The starting design was an antibody Fv modelled against a winged helix-turn-helix domain-containing protein from Streptosporangiaceae, which it met mainly through its heavy-chain loops. Every structure and binding outcome described here was computed, not measured.

Target: MIKFDPEPERPVWIQVMEIIRGRIQDGTYPPRAKIPSLTRIAQEFEVGLNTARHVVDDLAEQGLVRPVRSMGTFVVPVEDRPSPS

Starting design: VH: QVQLVQSGAEVKKPGASVKVSCKASGYNITKYNLHWVRQAPGQGLEWMGTIAVRYGFTNYAQKFQGRVSMTRDTSTSTVYMELSSLRYEDTAVYYCAREEDSSGYYDYYDFGVALEYWGQGTLVTVSS VL: QSVLTQPASVSGSPGQSITISCTGTSSDVGKINYVSWYQQHPGKAPKLMIYEVSKRASGVSSRFSGSKSGNTASLTISGLQAEDEADYYCFSSVSDTLKVFGGGTKLTVL

Predicted starting complex, target first:
């Protein structure tokens, strides 16, 4: 497993977001499957829960995930993602 | 007034499947998660899974992975639970129950789950 | 496997108080933060009594109270009455894929 080693000149949360987005795009987290919980994200990337939440909120704004109360955060099916405008 | 009305009792043979319906009234079903809970005769309550009715996302108890399917039809305000490869030990009353809405984190230990509204139960008997 | 452990039965006399415990068995799997309690009379669906550890559901008597200390939640029934005779279950969302009822406690009113 490759440890996260962030670049010092870019915000950490953006780098974590980019990694998780890449995993969504390459199918590591397939459509309708869950991404790791906020706690698991915080643990993997050695960040606080607020940073992990910021990452998930940003991915949700991009239309890539849907956080669902008490169930976790789900990858949006490709057909339900925003179209390029 | 919130109501959850379930389909009638079923008798099935081992190896068959059963599909139980839960029709909701008195609220917008897309705003709440719905749970399925079963109870074998003389036994306790057993959680089977949850469906996020708005999106159709599901979480299943590990015991039922591969045998249970929860779906919904929002146009008829109905949620379904299908259990396949039935065994004698699947004989039980199956309940649908609505999760109350509350805010919180998505993490596993921060959720207060409360099941205030329950269906009347559906007896499924598995016999040869 | 880690579960919520309840006593199989408890008993009390009319007018007395009784307490039903619900204990998680592990800090990872059996850890409880929020608990709800359900009463079930024979042949009926469960009824929510207490949610979020200590909040009473609508229409539930103030004789029912809930509390938590460490990894043990408790349901206390004061002024015990004959109609309190029922099965009682605790319920906790341990994780997004592990939601668990306790094994249940039969309350007998003598």
């Amino acid at each position: 497993m490759i440890k996260f080693d962030p670049e010092p000149e870019r915000p950490v949360w953006i780098q974590v977001m980019e990694i998780i987005r890449g995993r969504i795009q390459d199918g590591t987290y397939p459509p309708r499957a869950k991404i790791p919980s906020l706690t698991r994200i915080a643990q993997e990337f050695e960040v606080g829960l607020n940073t992990a939440r910021h990452v998930v909120d940003d991915l949700a704004e991009q239309g890539l995930v849907r956080p669902v109360r008490s169930m976790g955060t789900f990858v949006v099916p490709v057909e339900d993602r925003p179209s390029p405008s | 007034q919130v109501q959850l009305v379930q389909s009638g009792a079923e008798v099935k043979k081992p190896g068959a499947s059963v599909k139980v319906s839960c029709k909701a009234s008195g609220y917008n079903i897309t705003k709440y998660n719905l749970h399925w809970v079963r109870q074998a005769p003389g036994q306790g309550l057993e959680w089977m899974g949850t469906i996020a009715v708005r999106y159709g996302f599901t979480n299943y108890a590990q015991k039922f992975q591969g045998r249970v399917s929860m779906t919904r039809d929002t146009s008829t305000s109905t949620v379904y639970m299908e259990l396949s490869s039935l065994r004698y030990e699947d004989t039980a009353v199956y309940y649908c129950a609505r999760e109350e809405d509350s805010s919180g984190y998505y993490d596993y230990y921060d959720f207060g789950v409360a099941l205030e509204y329950w269906g009347q139960g559906t007896l499924v008997t598995v016999s040869s | 496997q880690s579960v919520l452990t309840q006593p199989a039965s408890v008993s009390g006399s009319p007018g007395q108080s009784i307490t039903i415990s619900c204990t998680g068995t592990s800090s990872d799997v059996g850890k409880i933060n929020y608990v709800s309690w359900y009463q079930q009379h024979p042949g009926k669906a469960p009824k929510l009594m207490i949610y979020e550890v200590s909040k009473r559901a609508s229409g539930v008597s103030s004789r029912f109270s809930g509390s938590k200390s460490g990894n043990t939640a408790s349901l206390t029934i004061s002024g015990l009455q004959a109609e309190d005779e029922a099965d009682y279950y605790c319920f906790s969302s341990v994780s997004d894929t592990l939601k668990v009822f306790g094994g249940g406690t039969k309350l007998t009113v003598l």

Residues are numbered sequentially along each chain, not by an antibody convention. The interface centred on the target's R69 and S70, in a loop, and M71 in the adjoining strand. Heavy-chain N33 and E99 hydrogen-bonded to this loop, while T50, A52 and N59 of CDR-H2 lay against the methionine. Nearby, heavy-chain F57 rested on target R32, R66, V68 and F74, and CDR-H3 reached across to the helix bearing target R53. Light-chain D96 and K99 touched target M71 and S70, respectively. Each design was compared with the best one so far, called the template.

Carrying heavy-chain G112H, the binder was predicted to bind better than the starting design. The glycine, in CDR-H3, had made a backbone hydrogen bond to target R69, whereas the histidine only grazed target S70. Heavy-chain F111 also left target R69, and light-chain K99 lost its hydrogen bond to the target S70 backbone. These losses do not explain the gain, although replacing a flexible glycine may have favoured a useful loop shape. This design became the template.

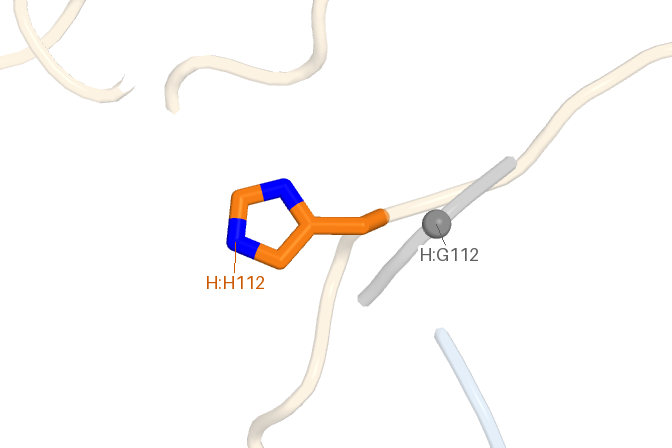
Heavy-chain G112H, with the old side chain gray and the new one orange; target residues, blue in these close-ups, are too distant to be drawn here. The close-ups each come from a single predicted structure, whose polar contacts are dashed; the text goes by what most predictions agree on, which may be fewer bonds.

With heavy-chain F57Y, the predicted affinity for the target fell. The phenylalanine had lain against target R32, R66, V68 and F74. Tyrosine added a hydrogen bond to R66 and kept the packing on R66 and F74, but lost R32 and V68. A salt bridge from heavy-chain D107 to target R53 also disappeared. A hydroxyl must shed water to enter an interface, and the new bond may not have repaid that cost.

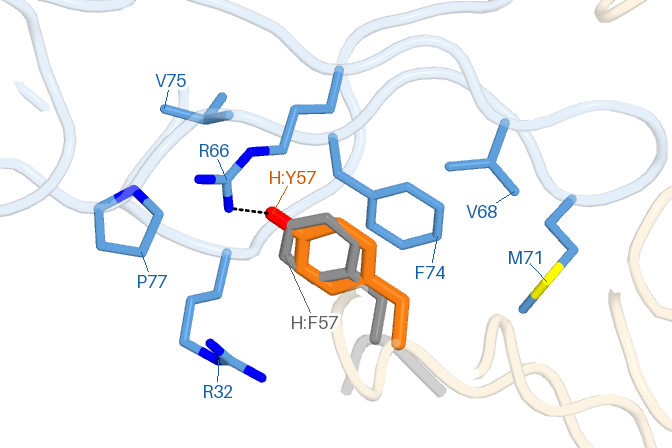
Heavy-chain F57Y beside target R32, R66, V68 and F74.

Introducing heavy-chain N33Q produced no appreciable shift in modelled binding. In CDR-H1, the asparagine had hydrogen-bonded to target S70 and the R69 backbone, and touched M71. The longer glutamine kept the backbone bond and the M71 contact, trading the S70 bond for packing on target V68. Retaining an amide that could reach the backbone apparently sufficed, but the template kept its asparagine.

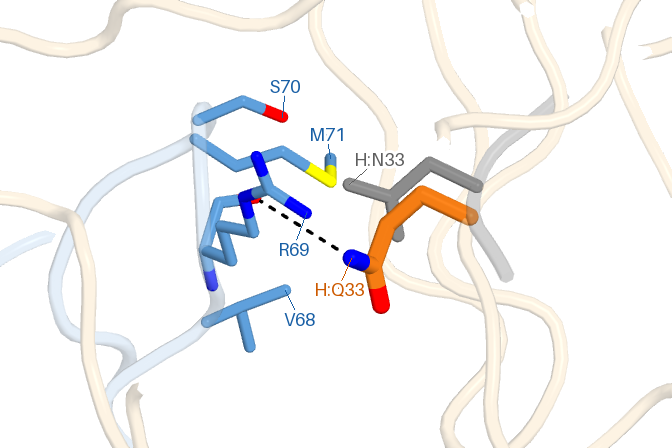
Heavy-chain N33Q with target V68, R69, S70 and M71.

Carrying heavy-chain F57G, the binder was severely impaired in predicted binding. Glycine offered no side chain to cover target R32, R66, V68 and F74, and the complex could no longer be placed with confidence. This suggests that the ring anchored the binder on the target's strands.

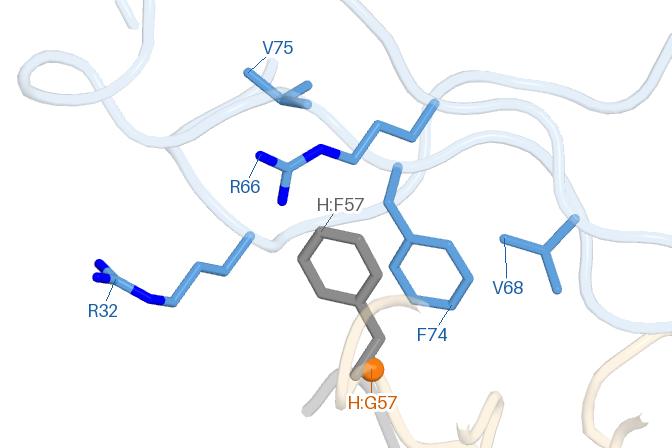
Heavy-chain F57G and target R32, R66, V68 and F74.

With heavy-chain Y55Q, the computed affinity dropped. This CDR-H2 tyrosine had covered target R66 and V68. Glutamine still touched R66, and its backbone hydrogen-bonded to target R32, but the valine contact was gone. A narrow, polar side chain was probably a poorer cover for this surface than a broad ring.

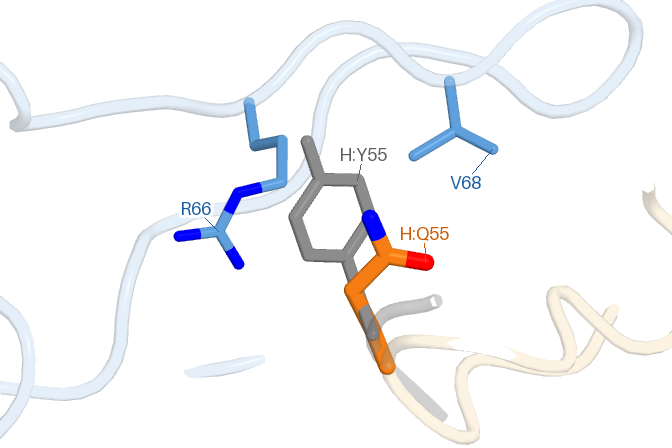
Heavy-chain Y55Q next to target R66 and V68.

Introducing heavy-chain N59I left predicted binding about where it was. The asparagine had hydrogen-bonded to target K34 and the M71 backbone, besides packing on M71. Isoleucine could make neither bond but packed on both M71 and target F74, while light-chain D96 lost its salt bridge to target K34. Added nonpolar contact seems to have offset the polar losses, and the swap was not kept.

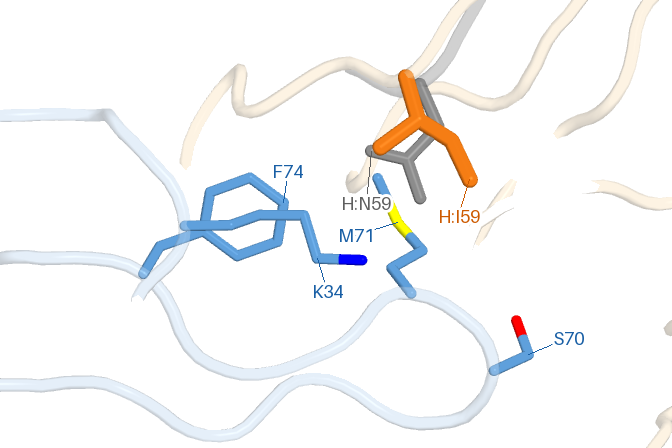
Heavy-chain N59I among target K34, S70, M71 and F74.

Carrying heavy-chain Y108M, the binder was essentially unchanged in modelled binding. The CDR-H3 tyrosine had rested on target P67. Methionine lay against target R69 instead, and neighbouring heavy-chain Y109 gained contact with target R53. The aromatic ring at 108 thus appeared dispensable, though methionine offered no reason to change the template.

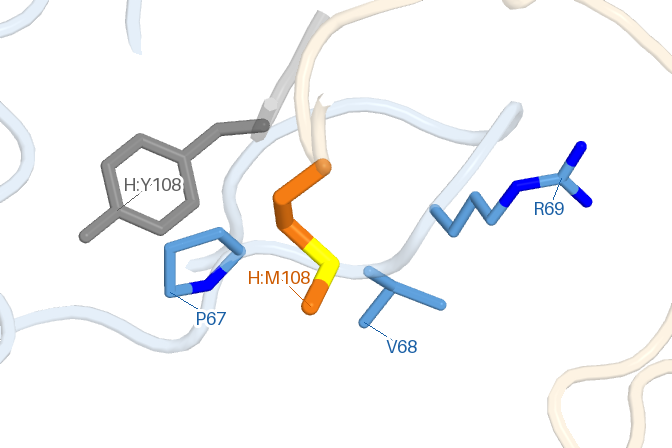
Heavy-chain Y108M with target P67, V68 and R69, the old binder laid onto the new pose.

With heavy-chain D110R, the expected affinity decreased. The aspartate's backbone had hydrogen-bonded to the backbone of target S70, whereas arginine made no lasting contact with the target. The bridge from heavy-chain D107 to target R53 was lost as well. Reversing the charge near target R69 plausibly made this stretch of CDR-H3 harder to seat against an arginine-rich surface.

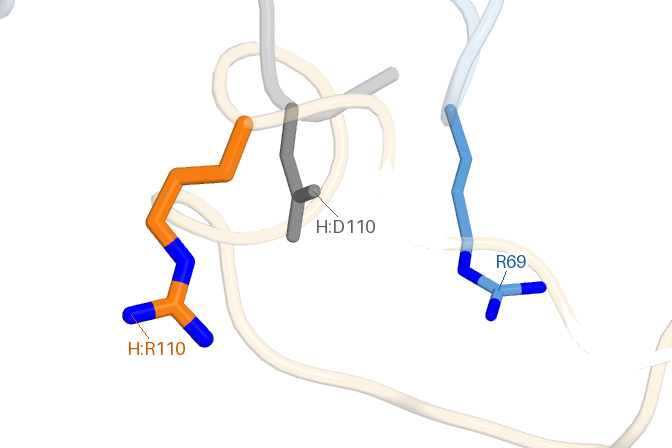
Heavy-chain D110R near target R69.

Introducing heavy-chain T50M brought a decline in predicted binding. Both the old and new side chains touched target M71, but the surrounding bonds rearranged. Heavy-chain F111 and light-chain K99 gained hydrogen bonds to target S70, while heavy-chain E99 lost its own and the D107 bridge to target R53 broke. The longer side chain may have crowded a space that threonine already filled adequately.

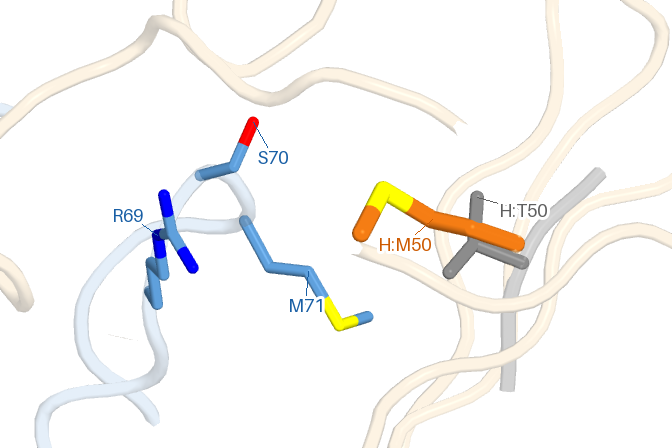
Heavy-chain T50M with target R69, S70 and M71.

Carrying heavy-chain T58N, the binder was computed to bind about as well as the template. Threonine and asparagine alike only brushed target M71 and F74. Although it sat between residues that engaged the target closely, this position seemed to contribute little, and the swap was set aside.

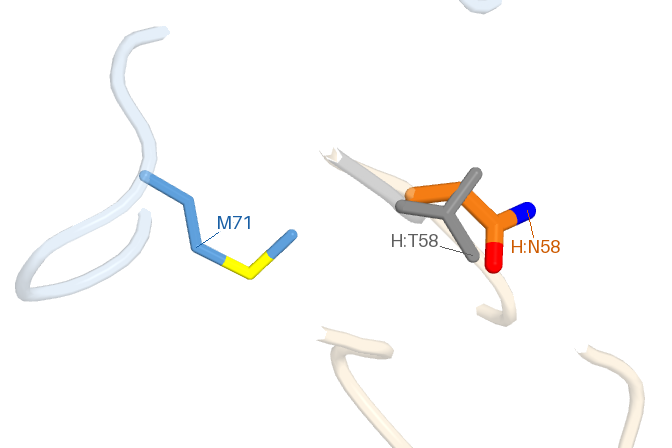
Heavy-chain T58N near target M71.

With heavy-chain F57L, the predicted affinity fell. Leucine retained the contact with target F74 but no longer reached R32, R66 or V68. Being hydrophobic was apparently not enough, probably because a short, branched side chain cannot span this patch or lie along arginines as a flat ring can.

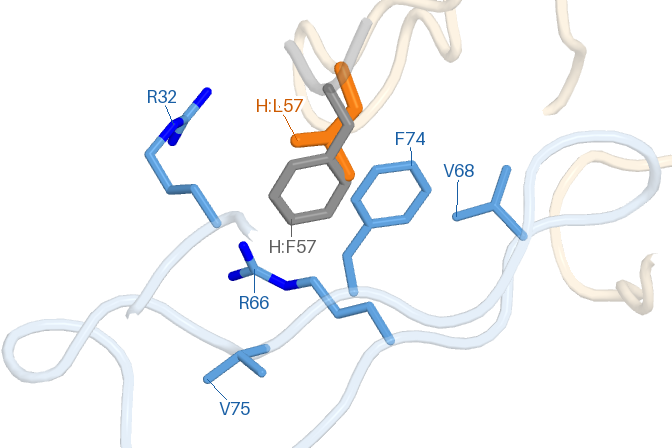
Heavy-chain F57L facing target R32, R66, V68 and F74.

Introducing heavy-chain Y108P gave an improvement in modelled binding. Proline kept the tyrosine's contact with target P67 and added a backbone-to-backbone hydrogen bond with target R69. Heavy-chain Y109 gained packing on target R53, and light-chain K99 regained its bond to the target S70 backbone. Proline restricts the main chain and may have held its carbonyl ready for pairing. Methionine had also brought Y109 onto R53 without predicted benefit, which points to the backbone as the likelier cause. The swap joined G112H in the template.

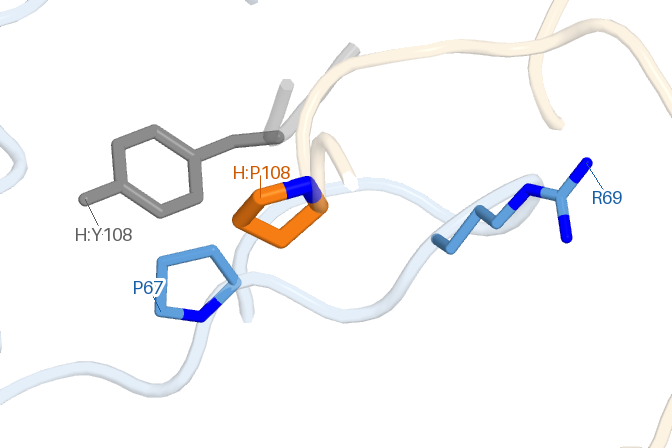
Heavy-chain Y108P with target P67 and R69, the old binder laid onto the new pose.

Carrying heavy-chain F57Y, now on the proline-containing template, the binder was again impaired in predicted binding. This time tyrosine preserved all the packing on target R32, R66, V68 and F74 while hydrogen-bonding to R66. Lost contacts therefore could not explain both tyrosine results. A cost of accommodating the hydroxyl would fit both, though the contacts did not demonstrate one.

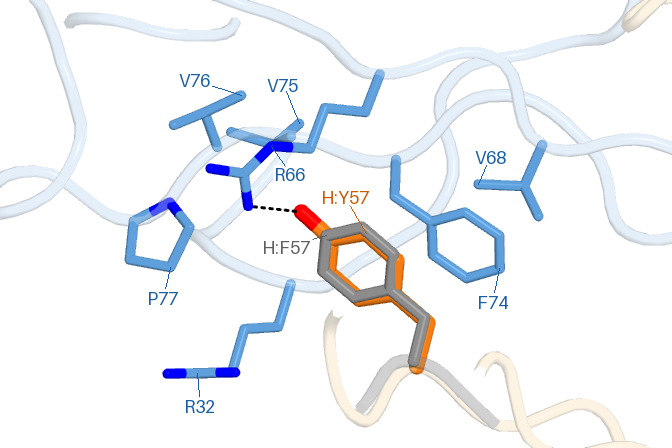
Heavy-chain F57Y on the updated template, with target R32, R66, V68 and F74.

With heavy-chain N33L, the computed affinity declined. Leucine touched target M71 but could not replace the asparagine's hydrogen bonds to target S70 and the R69 backbone. Heavy-chain E99 also lost its bond to target S70, and heavy-chain R54 and R72 came close to the like charges of target R66 and R32, respectively. Since glutamine had been tolerated on the earlier template, the amide and its backbone bond probably helped keep the binder aligned.

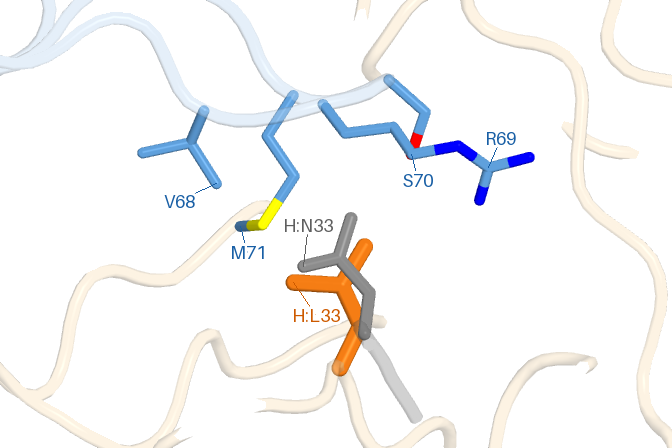
Heavy-chain N33L with target V68, R69, S70 and M71.

Introducing heavy-chain Y109F led to weaker predicted binding. The tyrosine had nestled against target L38, R53, V56, D57 and P67, hydrogen-bonding to D57. Phenylalanine left that site for target L49, and heavy-chain N33 lost its bond to target S70. The hydroxyl, unhelpful at heavy-chain 57, seemed here to fix the ring in place against the target's helices.

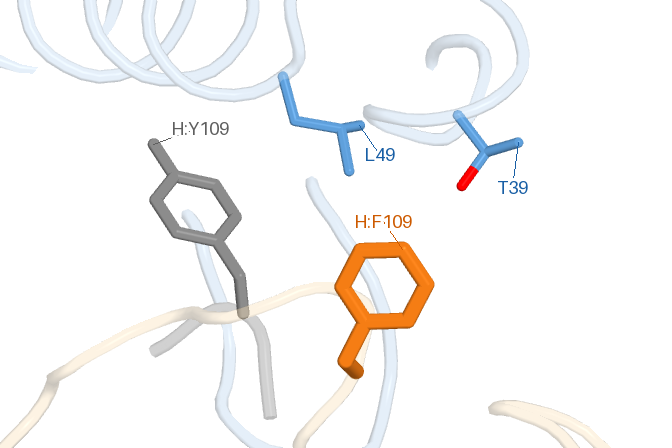
Heavy-chain Y109F with target T39 and L49, the old binder laid onto the new pose.

Carrying light-chain D96E, the binder was expected to bind less well than the template. The CDR-L3 aspartate had touched target K34 and M71 and formed a salt bridge with the lysine. Glutamate lay against target M71 and G72 without making that bridge. The charge was the same, but the extra methylene apparently carried it out of position.

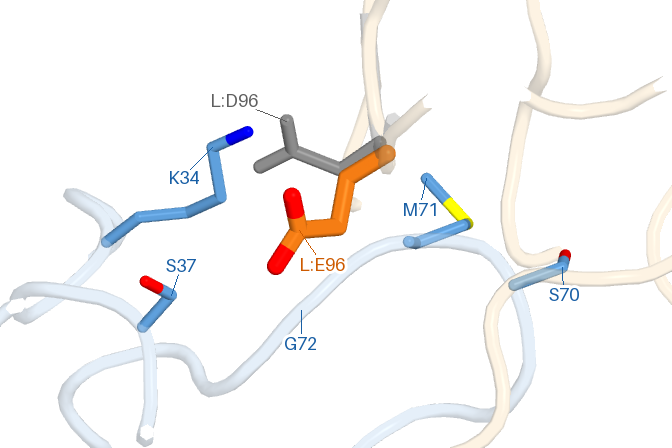
Light-chain D96E with target K34, M71 and G72.

With heavy-chain F111I, the predicted affinity rose. The phenylalanine had only skimmed target S37 and S70, and isoleucine made just a glancing contact with S70. Direct contacts do not account for the gain, though a smaller, beta-branched residue may have suited the shape of CDR-H3. This swap was kept.

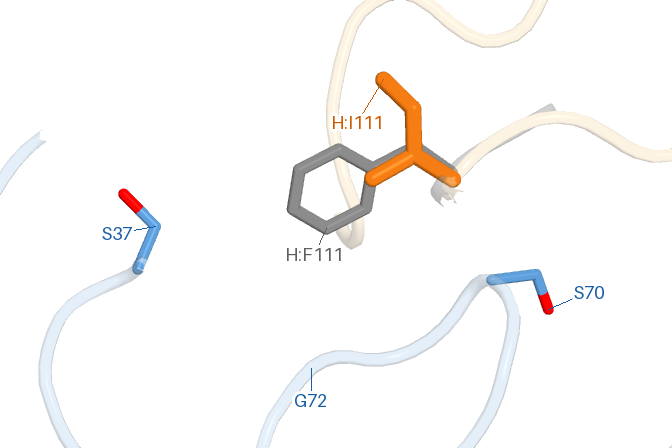
Heavy-chain F111I near target S37, S70 and G72.

The best design thus combined heavy-chain Y108P, F111I and G112H, all in CDR-H3. It was predicted to bind far better than the starting design, with moderate confidence in the modelled interface.

Final design: VH: QVQLVQSGAEVKKPGASVKVSCKASGYNITKYNLHWVRQAPGQGLEWMGTIAVRYGFTNYAQKFQGRVSMTRDTSTSTVYMELSSLRYEDTAVYYCAREEDSSGYYDPYDIHVALEYWGQGTLVTVSS VL: QSVLTQPASVSGSPGQSITISCTGTSSDVGKINYVSWYQQHPGKAPKLMIYEVSKRASGVSSRFSGSKSGNTASLTISGLQAEDEADYYCFSSVSDTLKVFGGGTKLTVL

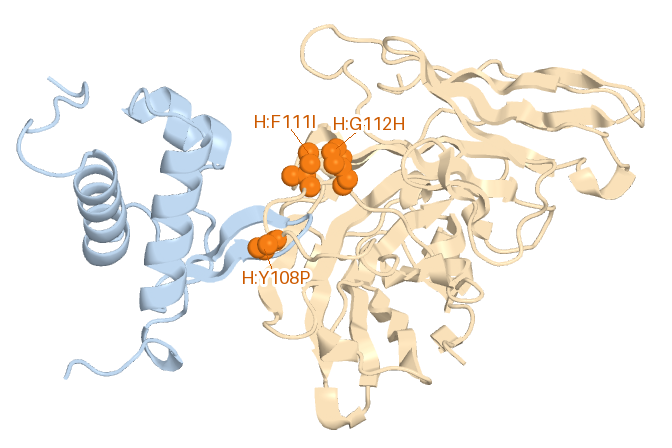
The whole final complex, with the target pale blue, the binder pale orange and the side chains that differ from the start shown as orange spheres.

On this target, the predictions favoured a binder that paired with the R69 and S70 loop and covered the surfaces on either side. For the loop, that meant an amide at heavy-chain 33 and backbone hydrogen bonds from heavy-chain P108 and D110. Acidic residues met the target's positive charges in the final model: heavy-chain E100 and D110 at R69, heavy-chain D107 at R53, and light-chain D96 at K34. The target's strands were best served by phenylalanine at heavy-chain 57, tyrosine at 55 and a compact threonine at 50, while its helices suited tyrosine at 109, with the hydroxyl directed to target D57. Heavy-chain 58 and 59 tolerated the alternatives tried. Isoleucine at heavy-chain 111 and histidine at 112 were preferred despite scant contact, possibly for their effect on loop shape.

The predictions argued against removing either ring at heavy-chain 55 or 57, adding a hydroxyl at 57 or deleting the one at 109. They also disfavoured a longer side chain at heavy-chain 50 or light-chain 96, a nonpolar one at heavy-chain 33, and a positive charge at heavy-chain 110, beside the target's R69.